Designing a minibinder for a bacterial arginine repressor

This site on the arginine repressor poses a mixed chemical problem. Leucine, isoleucine and phenylalanine side chains lie among charged groups and exposed backbone, so a binder has to cover oily surface without leaving polar atoms unpaired. Every structure and outcome here is computed, and no affinity has been measured.

Target sequence: MPDKNQPARLEAIKKLLRETLISDQKTLVSLLKTQFGIETNQPVLSRDLRRLGVSKKEINQEMFYALPDLDIRIELIKQAIIEIKYNEALIVIKTHPGLAAFIGDYIDQETELDILGCLAGENIVFITCHSIKNIQKTYEMICQKLHFKKNAS

The starting binder, a helical protein of 68 residues: PSKKTKELAKESEKVIKEAIEKSKGNPQKTEGFKFLLRIHEKQKREGKSEFYFAQFLQFLKDFTKKMQ

The predicted pose of the binder on its target:
């Protein structure tokens, strides 16, 4: 039998997980009831959490449920980056003062980027590519991963 | 905002302000921490969630430690 209450329940779960630190299913069951009037149980929630792609994430040495699309680092990156440009050899990211190291670290952790490496100063990050022939494609991937909205130059 | 959100926001502000004070020998780091303080004030005005501020606090602790 289709669960006709599932759509409303999934939306309530998403709202709770975006807004509140929740570490166990008992708390989530309670909040669904007290804040949304939704009755449920742990077996149903377990399926819902899997359907939503929810995982546990360590935040300040505790484990909390997190939706797959929540990453505060992207919001910070968007505000820290002034511009991203490239020439024939390098991709260059300019940042607000003191924030280049944070951007460089984020880039180093991205396994999907096809780069040789990066060097961060105080307000600038230099990125080297495996091949300069593909630098425009690498630039576009970097902009996509950093959620940087290009203005046509 | 919840009591937990307010606590997280206060702790975040404390961490940034201490980092500003400790960074006075390096103007670029000081300006970076001041920029983070402006972001924090903006996010408080925008009513960011408990989850946001928990992650922001973790970021601040890691970032300020790395900048030592």
């Amino acid at each position: 039998m289709p669960d006709k209450n599932q759509p409303a329940r999934l939306e309530a779960i998403k709202k709770l997980l975006r807004e509140t630190l929740i570490s166990d299913q008992k708390t989530l069951v309670s909040l669904l009831k007290t804040q949304f009037g939704i009755e449920t149980n742990q077996p149903v929630l377990s399926r819902d959490l899997r359907r939503l792609g929810v995982s546990k994430k360590e935040i300040n040495q505790e484990m909390f449920y997190a939706l797959p699309d929540l990453d505060i680092r992207i919001e910070l990156i968007k505000q820290a980056i002034i511009e991203i440009k490239y020439n024939e050899a390098l991709i260059v990211i300019k940042t607000h003062p003191g924030l280049a190291a944070f951007i460089g670290d984020y880039i180093d952790q991205e396994t999907e980027l096809d780069i040789l490496g990066c060097l961060a100063g105080e307000n600038i990050v230099f990125i080297t590519c495996h091949s300069i022939k593909n630098i425009q494609k690498t630039y576009e991937m970097i902009c996509q991963k950093l959620h940087f909205k290009k203005n046509a130059s | 905002p919840s009591k937990k959100t307010k606590e997280l926001a206060k702790e975040s502000e404390k961490v940034i302000k201490e980092a500003i004070e400790k960074s006075k020998g390096n103007p670029q780091k000081t300006e970076g921490f001041k920029f983070l303080l402006r972001i924090h004030e903006k996010q408080k005005r925008e009513g960011k969630s408990e989850f946001y501020f928990a992650q922001f606090l973790q970021f601040l602790k890691d970032f300020t430690k790395k900048m030592q």

Each round makes mutations in the working design, the best binder so far, and is compared against it.

Problem: Binder E50 hydrogen-bonds to the backbone of target E19 and L21, while F63 rests on target F102. What does E50→R/F63→T do?

Solution: Predicted affinity falls sharply, and no reliable pose emerges. Reversing a charge or giving up an aromatic contact could each be responsible.

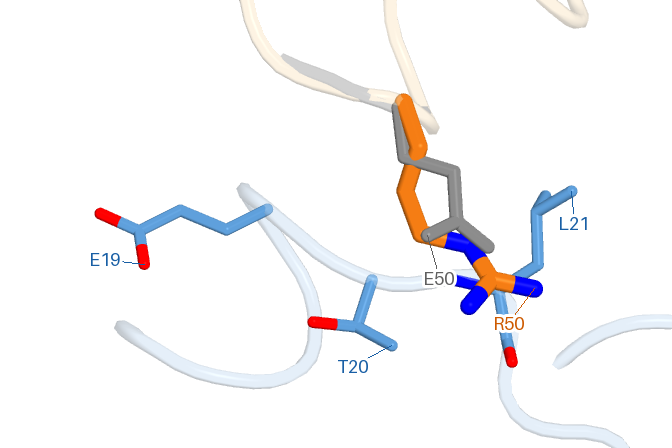
E50→R overlaid on the earlier pose beside target E19, T20 and L21, with old side chains gray, new ones orange and the target blue. These views use one predicted model apiece and draw its polar contacts as dashes; a bond that most other predictions lack is treated as absent in the text.

Problem: Binder F35 covers target Q79, H96 and L99, I39 meets target L76 and Q79, and F59 and F63 share target F102. How does F35→M/I39→V/F59→H/F63→Y fare?

Solution: There is a steep fall in predicted affinity, and the binder's placement becomes uncertain. Making several nonpolar contacts smaller or more polar probably weakens the packing.

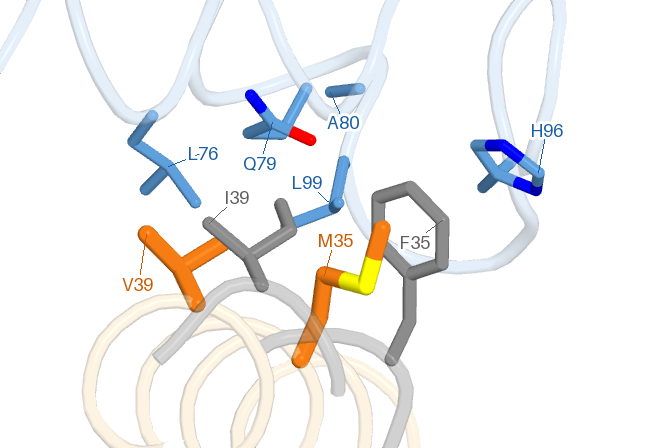
F35→M/I39→V near target L76, Q79, H96 and L99.

Problem: Binder E31 lies against target P97, and S49 bonds to the backbone of target R18. K29 and K61 only graze the target. What follows from K29→S/E31→N/S49→L/K61→M?

Solution: Predicted affinity falls a long way, with no dependable pose. Leucine lacks serine's hydrogen-bonding hydroxyl, but that is only one possible cause.

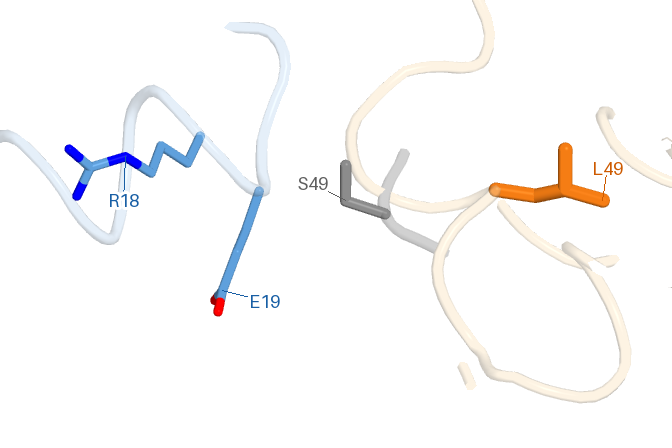
S49→L overlaid on the earlier pose, by target R18 and E19.

Problem: Binder Q28 touches target E122, and F35 sits on the patch around target L99. What about Q28→Y/F35→L?

Solution: Predicted affinity falls. The binder docks differently, with Y28 on target K57 and I59 and L35 on target F102. The pair seems to suit the original arrangement less well.

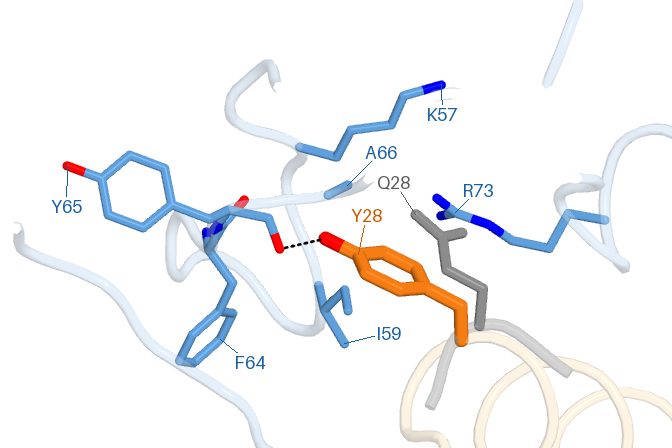
Q28→Y near target K57 and I59, with the old binder overlaid on the new pose.

Problem: Besides F35 on target L99 and E50 on the target's E19 loop, binder Q43 brushes target Q79 and F56 contacts target L76. What does F35→E/Q43→M/E50→V/F56→Y bring?

Solution: The result is a fall in predicted affinity. M43 and Y56 reach target I72, and V50 makes a backbone bond with target R18. E35 loses target Q79 and puts a charge against target L99, which may outweigh those gains.

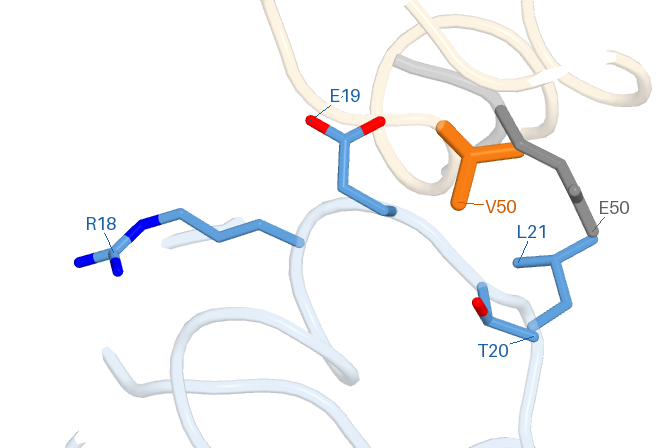
E50→V with target R18, E19, T20 and L21.

Problem: Binder Q28 leans on target E122, and Q58 hydrogen-bonds to the backbone of target N60. How does Q28→T/Q58→W compare?

Solution: Predicted affinity falls heavily. T28 gains a hydrogen bond to target E122, but W58 merely rests against target N60, and the binder's backbone bonds to target E19 disappear. Those lost bonds plausibly outweigh the new one.

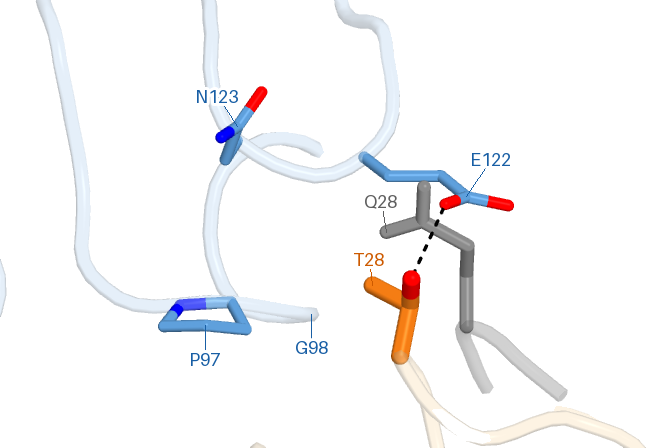
Q28→T with target P97, G98 and E122.

Problem: Binder E31, F35, S49 and F56 contact target P97, L99, R18 and L76, respectively. What happens with E31→L/F35→N/S49→E/F56→I?

Solution: A large fall in predicted affinity leaves no trustworthy pose. Removing both rings may strip too much cover from the target's leucines.

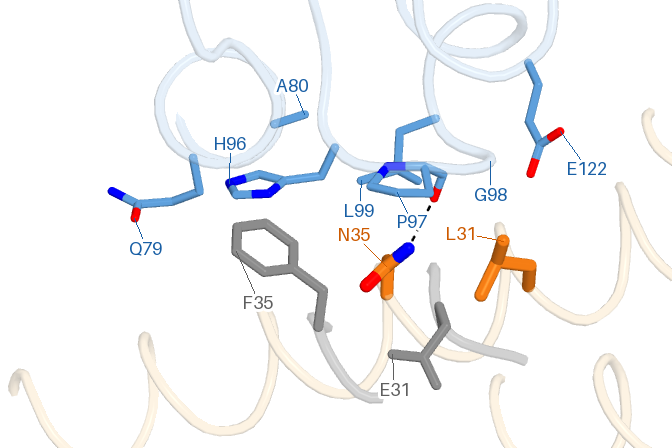
F35→N/E31→L near target Q79, H96, P97 and L99.

Problem: Binder K48, in a loop, has no lasting target contact, while Y52 lies on target I72. What is the effect of K48→A/Y52→W?

Solution: Predicted affinity rises, and this becomes the working design. W52 keeps target I72 and hydrogen-bonds to target E75, as an indole can offer both a broad face and an NH donor. Binder N26 also bonds to target E122, while E50 loosens its hold. The new bonds may explain the gain, although A48, still out of contact, could contribute.

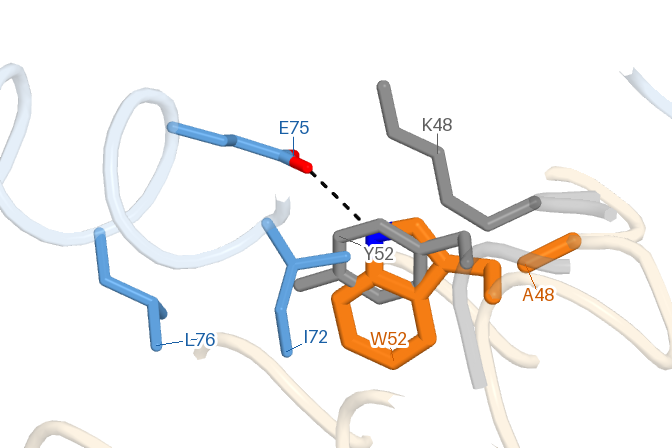
Y52→W/K48→A, shown with target I72, E75 and L76.

Problem: Binder G32 makes a backbone hydrogen bond with target P97, and F51 nestles among target L21, I59, A66 and L70. Where does G32→A/F51→Q lead?

Solution: Predicted affinity falls steeply. Q51 bonds to the backbone of target Y65 but covers less nonpolar surface. A32 contacts target G98 and L99 and loses the P97 bond, perhaps because its methyl prevents a close approach.

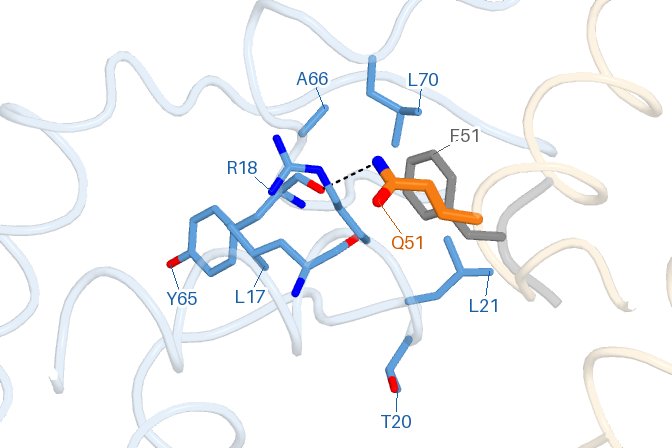
F51→Q with target L21, Y65, A66 and L70.

Problem: Binder E31 now skims target H96 and P97, A54 touches target L21, F56 spans target I72 and L76, and Q58 bonds to target N60. What comes of E31→Q/A54→E/F56→I/Q58→H?

Solution: No convincing pose is found, and predicted affinity falls far. One suspect is the larger, charged glutamate where alanine met a leucine.

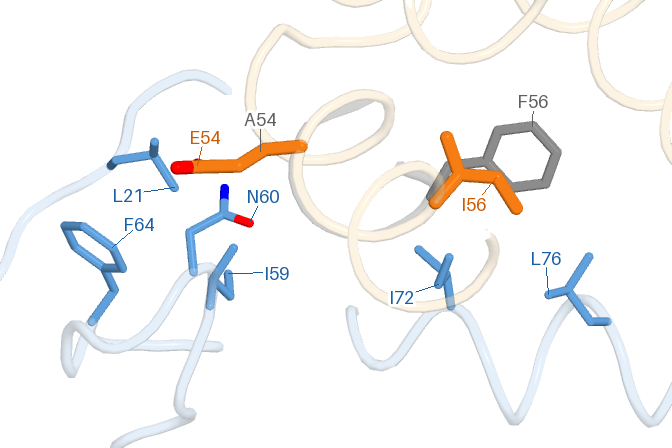
F56→I/A54→E overlaid on the earlier pose, near target L21, I59, I72 and L76.

Problem: Binder V15 has no stable target contact, R38 grazes target H96, E50 grazes target E19 and L21, and W52 engages target I72 and E75. How does V15→I/R38→E/E50→L/W52→M do?

Solution: Predicted affinity falls substantially. L50 settles on target E19, T20 and L21, and M52 on target L70 and I72, without the bond to E75. I15 and E38 make no lasting contact. The contacts alone do not explain so large a loss.

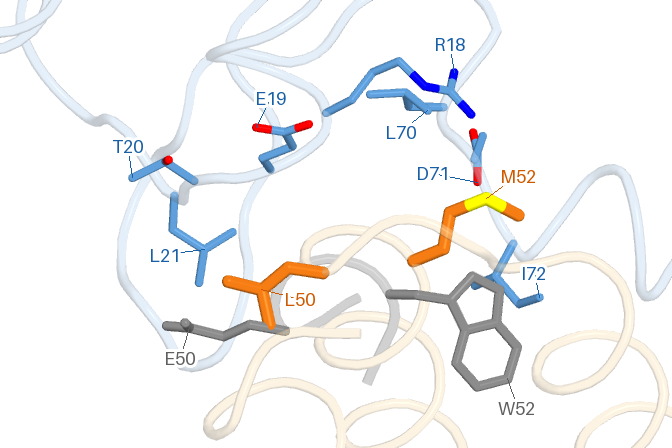
E50→L/W52→M with target E19, T20, L21, L70 and I72.

Problem: Binder E50 lightly touches the target's E19 loop, F51 packs between target L21 and L70, W52 holds target I72 and E75, and M67 brushes target G98 and A101. What does E50→L/F51→Q/W52→M/M67→Q give?

Solution: Predicted affinity rises, and all four mutations enter the working design. L50 covers target E19 through L21, Q51 bonds to the backbone of target Y65, and M52 lies along target L70 through I72. Q67 has no steady partner. Nonpolar neighbors may compensate for the lost ring while glutamine satisfies a backbone group. Each of the first three mutations also appears in a losing round, so context evidently matters.

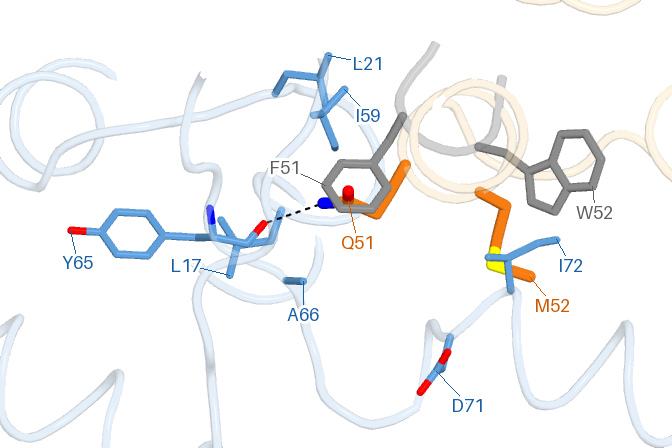
F51→Q/W52→M with target L21, Y65, A66, D71 and I72.

Problem: Binder F35 now contacts target Q79, A80, H96 and L99, and Q43 just reaches target I72. What changes with F35→V/Q43→I?

Solution: Predicted affinity falls. I43 packs against target I72, but V35 loses target A80 and L99. The binder's G32 backbone bond and its K66 salt bridge to target D105 also go. Valine is probably too short to span this patch.

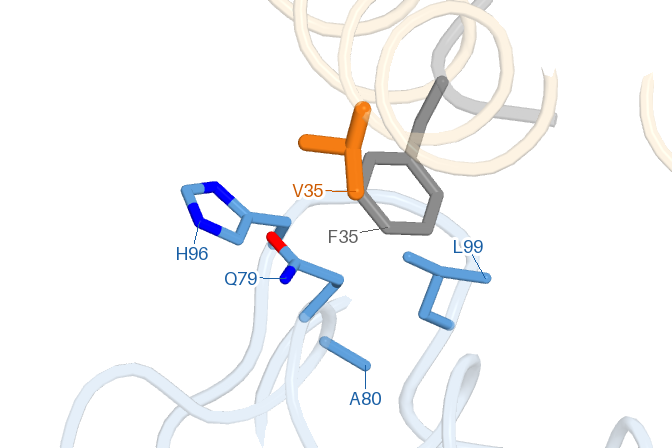
F35→V with target Q79, A80, H96 and L99.

Problem: Binder G32 bonds to target P97, and I39 rests on target L76 and Q79. V15 and H40 lack regular contacts. How does V15→F/G32→A/I39→E/H40→N turn out?

Solution: The fall in predicted affinity is severe, and the pose is unresolved. Crowding at position 32 and a carboxylate facing target L76 are both plausible causes.

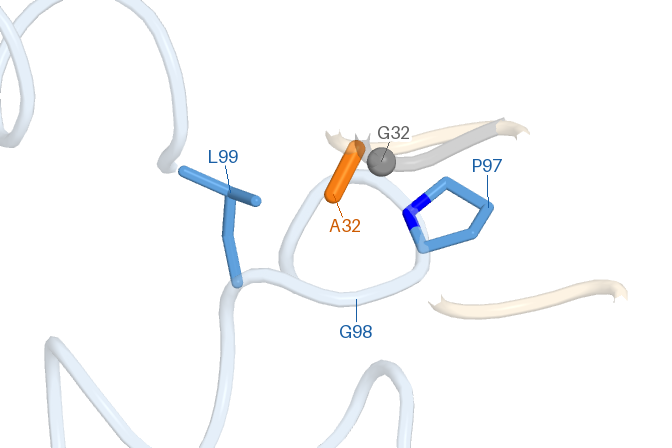
G32→A overlaid on the earlier pose, by target P97, G98 and L99.

Problem: Binder Q55 hydrogen-bonds to the backbone of target L70 and I72, while K61 barely reaches target N60. What results from Q55→E/K61→E?

Solution: Predicted affinity falls sharply. E55 forms a salt bridge with target K57 but sits near the like charge of target D71, and E61 has no steady contact. Glutamate lacks the amide's hydrogen-bond donor, which may explain the loss of the backbone bonds.

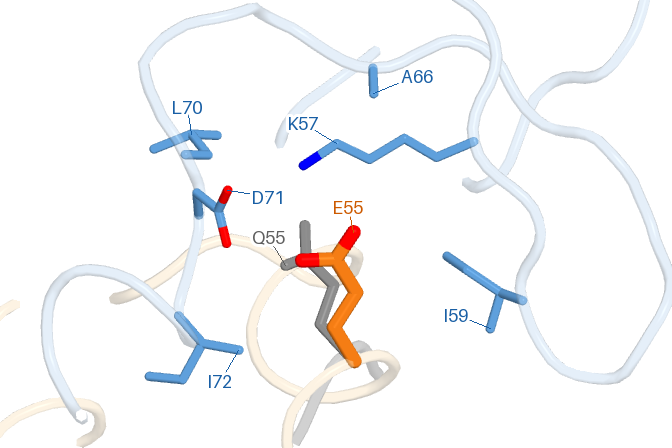
Q55→E with target K57, L70, D71 and I72.

Problem: Binder F35 covers the patch at target L99, M52 and Q55 engage target L70 and I72, and Q58 meets target I59 and N60. What does F35→K/M52→Y/Q55→W/Q58→N do?

Solution: Predicted affinity falls by a wide margin. W55 reaches target I72, R73, L76 and F102, and N58 bonds to target N60. However, Y52 hardly touches the target, and K35 loses target A80 and L99. The added bulk apparently cannot make up for the lost packing and backbone bonds.

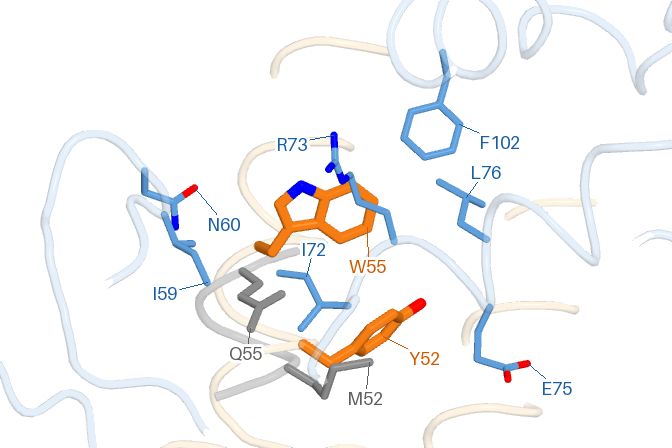
Q55→W/M52→Y with target I72, R73, L76 and F102.

The best design overall comes from round 12 and carries K48→A/E50→L/F51→Q/Y52→M/M67→Q relative to the start. Its predicted affinity is far higher than the starting binder's, and its interface is modelled with confidence.

Final sequence: PSKKTKELAKESEKVIKEAIEKSKGNPQKTEGFKFLLRIHEKQKREGASLQMFAQFLQFLKDFTKKQQ

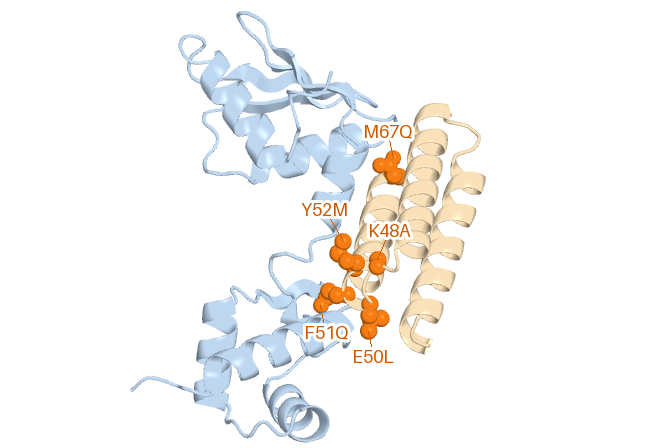
The final complex, with the target pale blue, the binder pale orange and side chains that differ from the start as orange spheres.

What does this target want from a binder? Mutations always come in groups here, so preferences at single positions are inferences. On the binder's second helix, the predictions favor glycine at 32 against target P97, phenylalanine at 35 over target A80, H96 and L99, and a nonpolar I39 on target L76. On the third, they favor L50 and a small A54 around target L21, M52 and F56 on target I72, and F59 on target L76 and F102.

Among these contacts, binder glutamines 51, 55 and 58 pair with exposed target backbone, and binder K42 and K66 form salt bridges with target E75 and D105. The predictions weigh against replacing binder F35, enlarging G32, putting acids at 39, 54 or 55, and trading backbone hydrogen bonds for bulk.